# Fitting a nanobody to the C-terminal face of CARD18

One residue from the end of caspase recruitment domain-containing protein 18 (CARD18), a leucine sits in a short tail beyond the last helix. This leucine and the neighbouring helices formed the site for a 123-residue nanobody. All structures and effects on binding described here were computed rather than measured, and may be mistaken.

Target: MADQLLRKKRRIFIHSVGAGTINALLDCLLEDEVISQEDMNKVRDENDTVMDKARVLIDLVTGKGPKSCCKFIKHLCEEDPQLASKMGLH

Starting nanobody: QVQLQESGGGLVQAGGSLRLSCTTSGLTGSIPILSWFRQAPGEEREFVGAISWKSGRIDYADSVKGRFTISRDNAKNTFYLQMNSLKTEDTAVYYCAAFVPVPDEDYTFKDYWGQGTQVTVSS

Predicted complex (target, then binder):
């Protein structure tokens, strides 16, 4: 299940993701209605570091269930193939 | 059953070129990511490059950028690693890998790995 996969790969995502990928994911997830505008504001505006933004984002998506996690993973694969490969192949 | 098989490895002199192939079978949908990894004896497995299936975006490790090129041939279910300007440091077993949605299980993914192909670059 995609939510279990994200739980297993949480640490890798948080410690490896860059600001550019986070911003791209936020845009994609908002467009897909996985996250609300309020969710986007929380991730983007209420966290100072890239790691804190990443932590809030992955925990938010993971809590929304397997369908949302699947969409997150598909967007990550398109936006950051190197990170997605590290997360899926390790 | 999903299977990946690498081919095209061999012995080549430094400065030379080699083309690796990864043939896929048993795939019933789009693959989000196809990747190349390599592992030299006594070393950890190293990311080489990846292609995102939908967008066609390609990322490379810094150590190979500008020398290696990933491409694909959808008609042959094959993707390639063109390796130019080879260095002795490129000596390794090269693996292809795919991260694939499981067709019969909603919201589930699985990793598939090839058996590897040896590339040896002599000085």
């Amino acid at each position: 299940m995609a939510d279990q996969l994200l739980r297993k790969k949480r640490r890798i995502f948080i410690h490896s993701v860059g600001a550019g990928t986070i911003n791209a994911l936020l845009d994609c997830l908002l467009e897909d209605e996985v996250i609300s505008q309020e969710d986007m504001n929380k991730v983007r505006d209420e966290n100072d570091t890239v790691m804190d933004k990443a932590r809030v984002l992955i925990d938010l998506v993971t809590g929304k269930g397997p369908k949302s996690c699947c969409k997150f993973i598909k967007h990550l694969c398109e936006e950051d193939p190197q990170l997605a490969s590290k997360m899926g192949l390790h | 059953q999903v299977q990946l098989q690498e081919s095209g490895g061999g012995l080549v002199q430094a400065g030379g070129s080699l083309r690796l192939s990864c043939t896929t079978s048993g795939l019933t949908g789009s693959i989000p990511i196809l990747s190349w990894f390599r592992q030299a004896p006594g070393e950890e497995r190293e990311f080489v490059g990846a292609i995102s299936w939908k967008s066609g975006r390609i990322d490379y490790a810094d150590s190979v950028k500008g020398r290696f090129t990933i491409s694909r041939d959808n008609a042959k279910n094959t993707f390639y690693l063109q390796m130019n300007s080879l260095k002795t440091e490129d000596t390794a077993v090269y693996y292809c890998a795919a991260f694939v949605p499981v067709p019969d299980e909603d919201y589930t993914f699985k990793d598939y790995w090839g058996q590897g192909t040896q590339v040896t670059v002599s000085s």

Numbering runs sequentially along each chain, without an antibody scheme, and mutations always refer to the nanobody.

In the starting model, nanobody F37, A97, D111 and W113 surrounded that leucine, target L89. The nanobody's third binding loop, CDR3, reached across the target helix bearing C70, I73 and K74. CDR1 lay against target C77 and P81, while CDR2 met the acidic stretch from target E78 to D80. Each variant was built on the best design so far and compared with it.

## CDR3, CDR2 and the target's two ends

F99S+D111W made a much poorer predicted binder. Nanobody F99 had covered target L5, I73 and G88, and D111 had rested against target L89. The variant could not be placed reliably, so its new contacts were unknown. Serine would leave a nonpolar patch uncovered and tryptophan might crowd the tail, but their effects could not be separated.

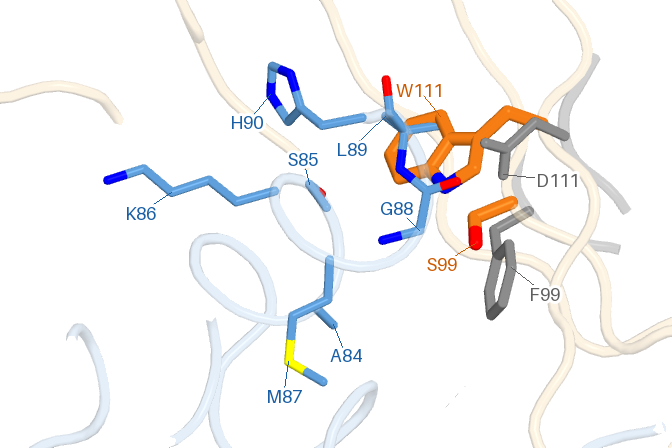
F99S+D111W is overlaid on the earlier pose near target G88, L89 and H90, with old side chains gray, new ones orange and target residues blue. These views use one predicted model apiece and draw its polar contacts as dashes; some don't hold up in repeat predictions, and the text doesn't count them.

With R57Y+D111H, predicted affinity was far lower. Nanobody R57 had hydrogen-bonded to the backbone of target E79 and leaned on P81. No dependable pose emerged. Tyrosine gave up a flexible positive side chain beside an acidic patch, a plausible cost, although histidine next to target L89 could also have been responsible.

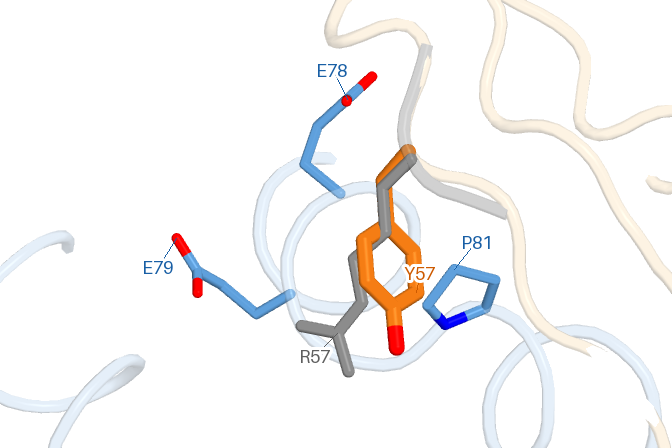
R57Y is overlaid on the earlier pose beside target E78, E79 and P81.

The modelled interaction got much weaker with K54L+D111L. Nanobody K54 had lain against target E78 and hydrogen-bonded to it through its own backbone. Leucine could keep that bond in principle, but offered the glutamate no opposite charge. A second leucine might seem suited to target L89, yet the pair produced no trustworthy pose.

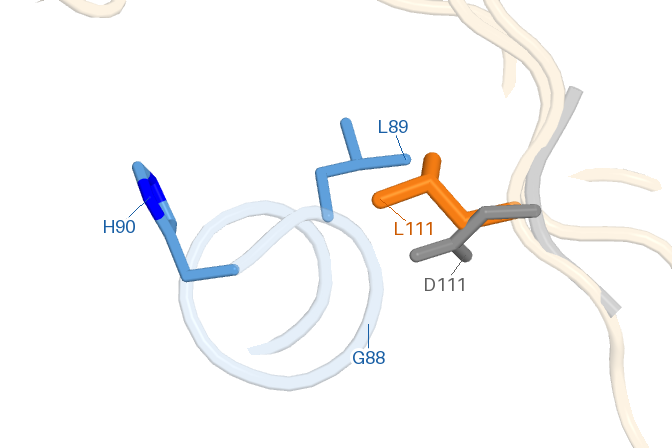
D111L is overlaid on the earlier pose near target G88, L89 and H90.

Y107D+D111S also left predicted affinity far lower, with no settled placement. Nanobody Y107 had packed against target P66, K67 and C70, and formed a backbone-to-backbone hydrogen bond with A2. Aspartate could not replace the ring's surface, which may have mattered in this pose. The serine's contribution beside target L89 was unclear.

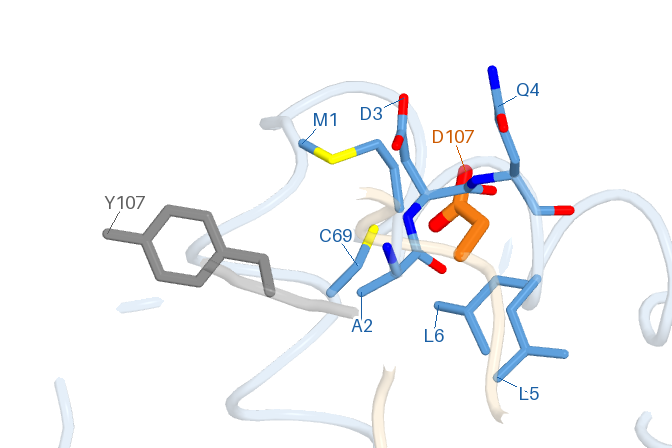
Y107D is overlaid on the earlier pose near target M1, A2 and L5.

## CDR1 and the helix carrying target C77

I33V+V102L was a better predicted binder and became the best design so far. Nanobody I33 had touched target C77 and P81, whereas valine, one carbon smaller, met E78. Position 102 made no lasting contact before or after. Nanobody P32 added contacts with target K74 and E78, and F47 with P81, while S35 and S52 lost hydrogen bonds to target S85 and C77, respectively. The smaller side chain may have let CDR1 settle differently, though an indirect effect of L102 remained possible.

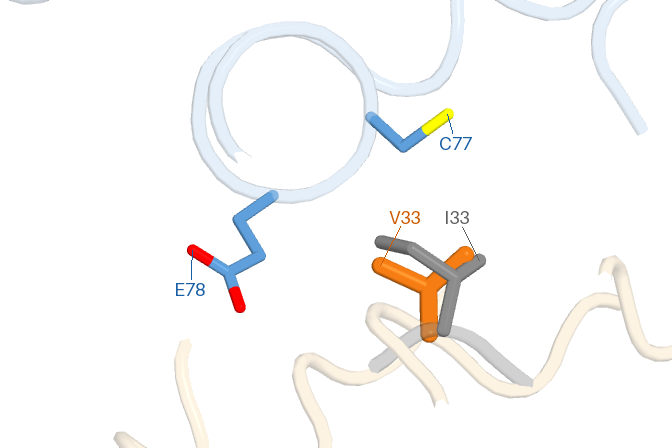
I33V is shown beside target C77 and E78, with the old binder overlaid on the new pose.

## The CDR3 aromatics and their surroundings

F109G+D111R sent predicted affinity sharply lower, and the complex could not be modelled with confidence. Nanobody F109 had covered target C70, I73 and K74, while D111 now only grazed target H90. Glycine removed the whole ring and probably loosened the loop, and arginine added bulk and reversed a charge near the tail.

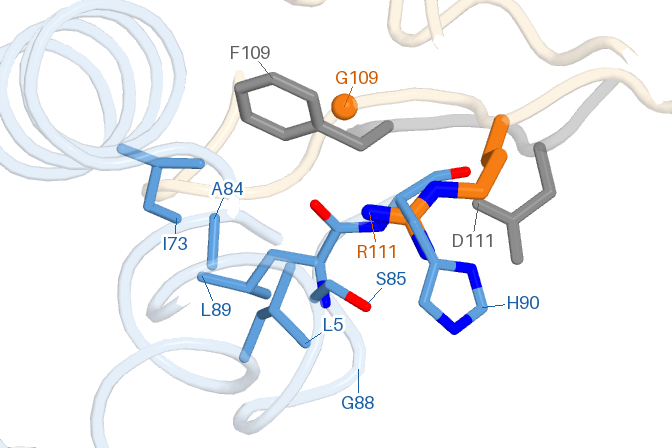
F109G+D111R is overlaid on the earlier pose near target L5, I73, L89 and H90.

D59Y+F99N was a far poorer predicted binder, again without a reliable pose. Nanobody D59 had touched target P81, and F99 had by now moved onto target C77, L89 and H90. Asparagine, like the earlier serine, seemed too small and polar for this largely nonpolar surface. Tyrosine at 59 may also have been hard to accommodate.

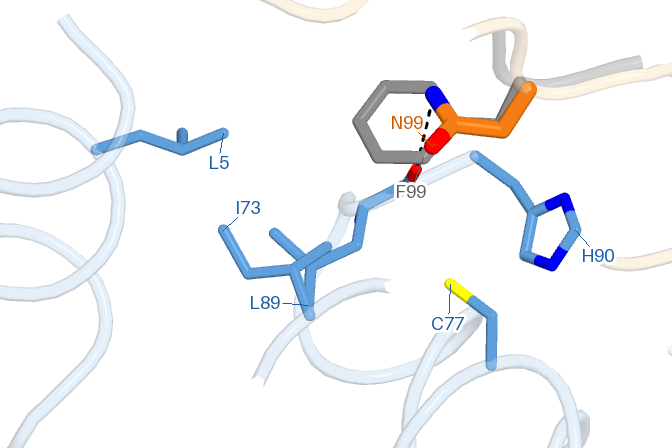
F99N is shown with target L5, I73, C77, L89 and H90.

V33I+F109Q made the modelled interaction much weaker and left the pose unresolved. Nanobody V33 had touched target E78, and F109 had spanned C70, I73 and K74. Isoleucine at 33 had been compatible with the starting pose, so suspicion fell mainly on the glutamine, whose polar amide is a poor substitute for a nonpolar ring.

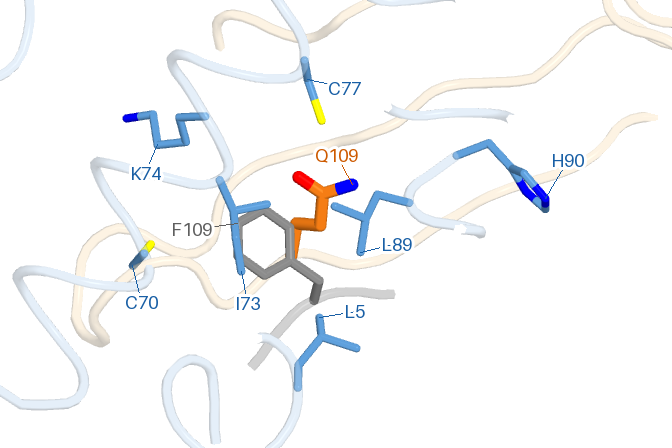
F109Q is overlaid on the earlier pose near target C70, I73 and K74.

For P32T+Y107F, predicted affinity was lower. Nanobody F107 kept all of the tyrosine's contacts, with target A2, P66, K67 and C70. In contrast, T32 only skimmed target K74, C77 and E78, against which proline had packed. That looser fit was the likelier cost, despite new contacts from nanobody S52 to target E78 and from D111 to H90.

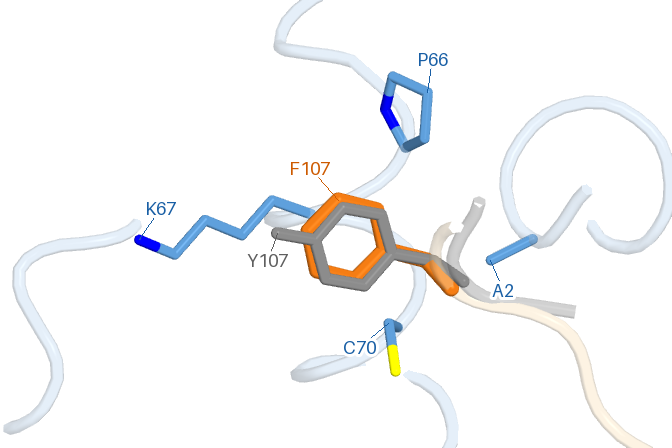
Y107F is shown with target A2, P66, K67 and C70.

The variant V33I+Y107D was a much poorer predicted binder and found no convincing placement. It restored the larger side chain near target E78 and removed the ring lying on target P66, K67 and C70. Both variants with D107 had now fared badly, consistent with the ring being useful while it occupied that patch, though neither tested the mutation alone.

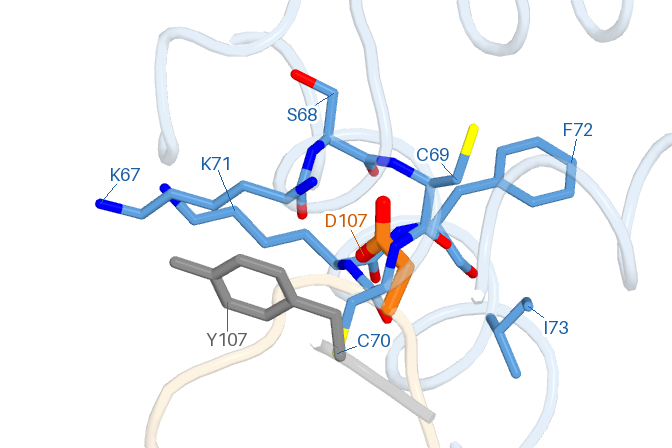
Y107D is overlaid on the earlier pose near target K67, C70 and K71.

## Where the loops meet target K74, C77 and E79

P32L+R57K+V100A+P101F strengthened the modelled interaction, and all four mutations were carried forward. Nanobody P101 had touched only target K74, whereas F101 also reached C70, laying another ring along the helix. L32 kept the proline's contacts with target K74 and C77 but left E78. K57 retained the hydrogen bond to the target E79 backbone and touched P81, without the salt bridge that arginine had been making to E79. Position 100 stayed off the interface.

Elsewhere, nanobody V33 met target C77, S35 regained its bond to S85, and F37 returned to L89, while F99 and W113 left target H90. Broader nonpolar packing was a reasonable explanation, but no single mutation could take the credit.

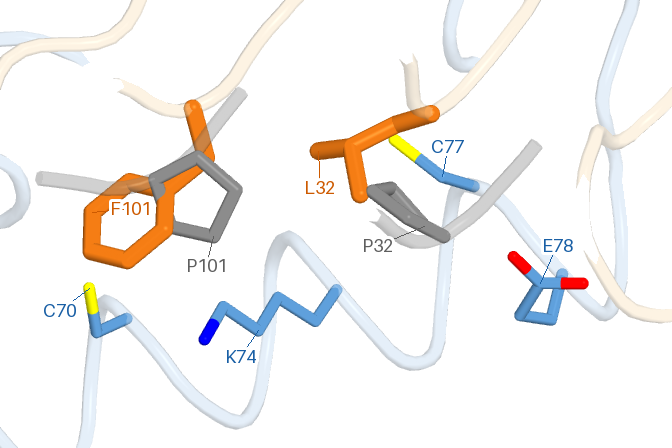
P32L+P101F is shown with target C70, K74, C77 and E78.

Predicted affinity fell steeply with L32F+D111E. Nanobody F32 touched the same target residues as leucine, K74 and C77, but E111 left target L89 and merely brushed G88. The pose shifted, separating nanobody V33 from target C77, S35 from S85 and F37 from L89. Either enlarged side chain could have pushed the binder out of position.

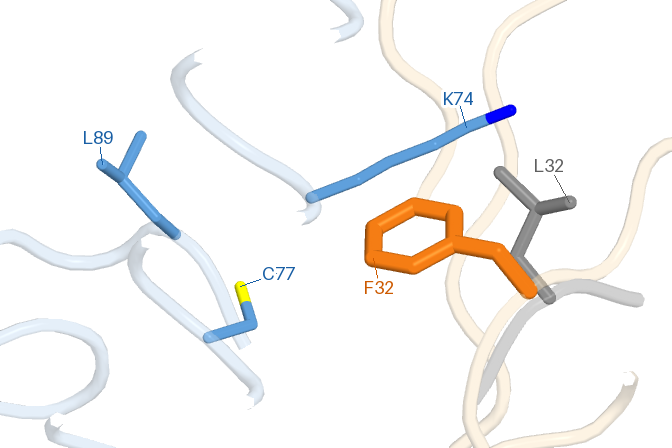
L32F is shown near target K74, C77 and L89, with the old binder overlaid on the new pose.

L32R+K54D+D59R+D106S gave a far weaker modelled interaction. Nanobody D59 had sat close to the like-charged target D80, and R59 formed a salt bridge and a hydrogen bond with target E79, apparently a good exchange. However, it gave up the aspartate's bond to the target Q82 backbone. R32 lost target C77, D54 lost the similarly charged E78, and S106 lost a faint contact with M1. The binder shifted, again breaking the links from S35 to target S85 and F37 to L89. One attractive charge pair did not appear to offset these losses.

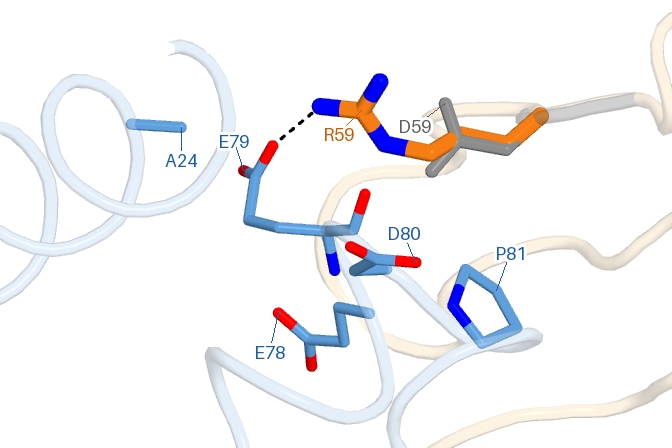
D59R is shown near target E79, D80 and P81, with the old binder overlaid on the new pose.

## CDR2 and the base of CDR3

With I51P+D111S, the nanobody was a much poorer predicted binder. Position 51 scarcely touched target P81 in either form, while S111 traded packing on target L89 for a hydrogen bond to the H90 backbone. CDR2 rearranged its hydrogen bonds, with S52 losing the one to target C77, and nanobody S35 and F37 lost target S85 and L89. Proline, which restricts the backbone and lacks an amide hydrogen, may have distorted the strand entering CDR2.

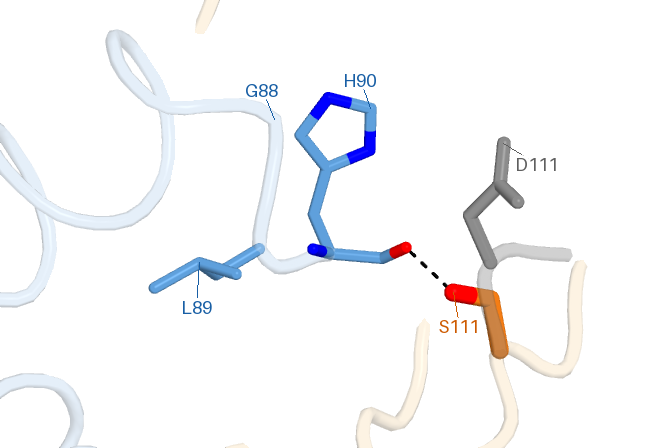
D111S is shown with target G88, L89 and H90.

Y107D+D111S, tried on this newer background, raised predicted affinity and became the best design so far. The same pair had done badly in the starting nanobody, but Y107 no longer held a steady target contact, so there was presumably little packing to lose. D107 just grazed target C70, S111 stayed against target L89, and nanobody K54 stopped packing on target E78.

These contacts did not explain the gain, although a small neutral residue might suit the leucine better than a charged one. The result also pointed toward I51P as the main problem in the preceding variant, which shared S111.

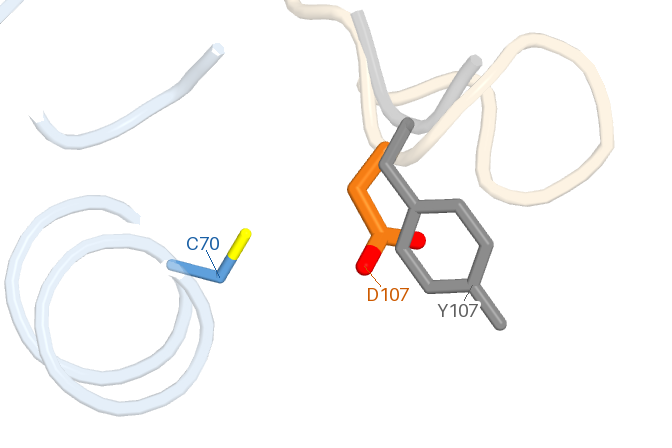
Y107D is shown beside target C70.

S52F+K57G+F99A+F101L weakened the modelled interaction greatly. Nanobody F52 packed on target C77, P81, A84 and S85, but lost the serine's hydrogen bonds to the C77 and E78 backbone. G57 lost the bond to target E79. A99 touched only target H90, where phenylalanine had covered I73, C77, G88 and L89. L101 kept target C70 and K74 and added I73. The pose moved, suggesting that new nonpolar contacts could not replace the CDR2 hydrogen bonds and the central ring together.

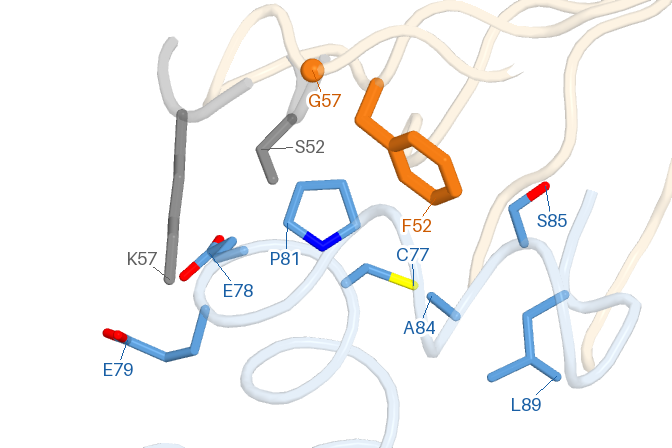
S52F+K57G is shown with target C77, E78, E79, P81 and S85.

V33Y+I51D resulted in much lower predicted affinity. Nanobody Y33 touched target C77 and P81 just as valine had, while D51 lost the isoleucine's marginal contact with P81. Nanobody S35, F37 and S52 lost their links to target S85, L89 and C77, respectively. Tyrosine may have been too bulky, or aspartate may have disturbed a position that usually faces the nanobody's core.

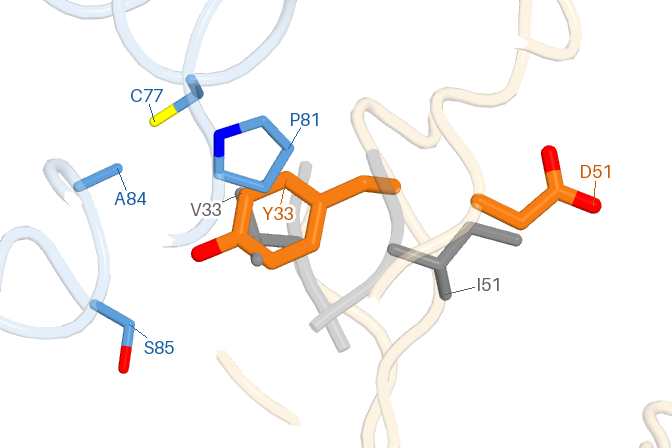
V33Y+I51D is shown with target C77, P81, A84 and S85.

## What this surface asks of a binder

The best design overall carried P32L+I33V+R57K+V100A+P101F+V102L+Y107D+D111S. It was a far better predicted binder than the start, with a confidently modelled interface.

Final nanobody: QVQLQESGGGLVQAGGSLRLSCTTSGLTGSILVLSWFRQAPGEEREFVGAISWKSGKIDYADSVKGRFTISRDNAKNTFYLQMNSLKTEDTAVYYCAAFAFLPDEDDTFKSYWGQGTQVTVSS

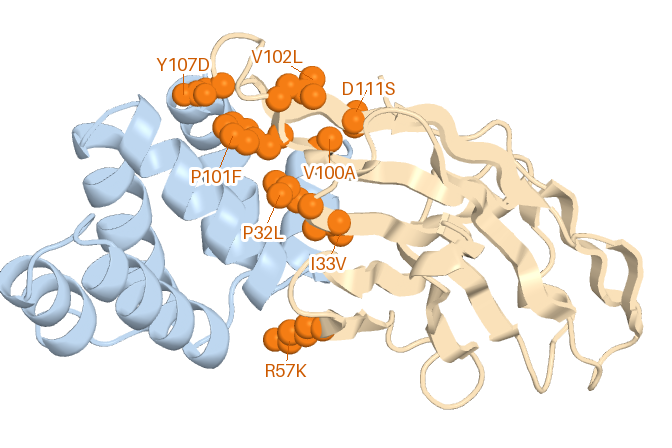
The whole final complex is shown with the target pale blue, the binder pale orange and side chains that differ from the start as orange spheres.

The predictions favor broad nonpolar cover over target C70, I73, K74 and C77, supplied by phenylalanines at nanobody 99, 101 and 109 and moderate aliphatic side chains at 32 and 33. Target L89 was enclosed by nanobody F37, A97, F99, W113 and a small serine at 111, with S35 hydrogen-bonded to target S85 nearby.

Along the acidic stretch, the models favor hydrogen bonds, largely to the target's backbone: nanobody S52 to C77 and E78, S55 to E78, a basic residue at 57 to E79, and D59 to Q82.

They argue against small or polar replacements at nanobody 99 and 109, bulky residues at 111, aromatics at 32 or 33, and proline or aspartate at 51, though all of these were tested alongside other mutations. At 107, they favor keeping a ring while it packs on the target, and allow aspartate once that contact has gone.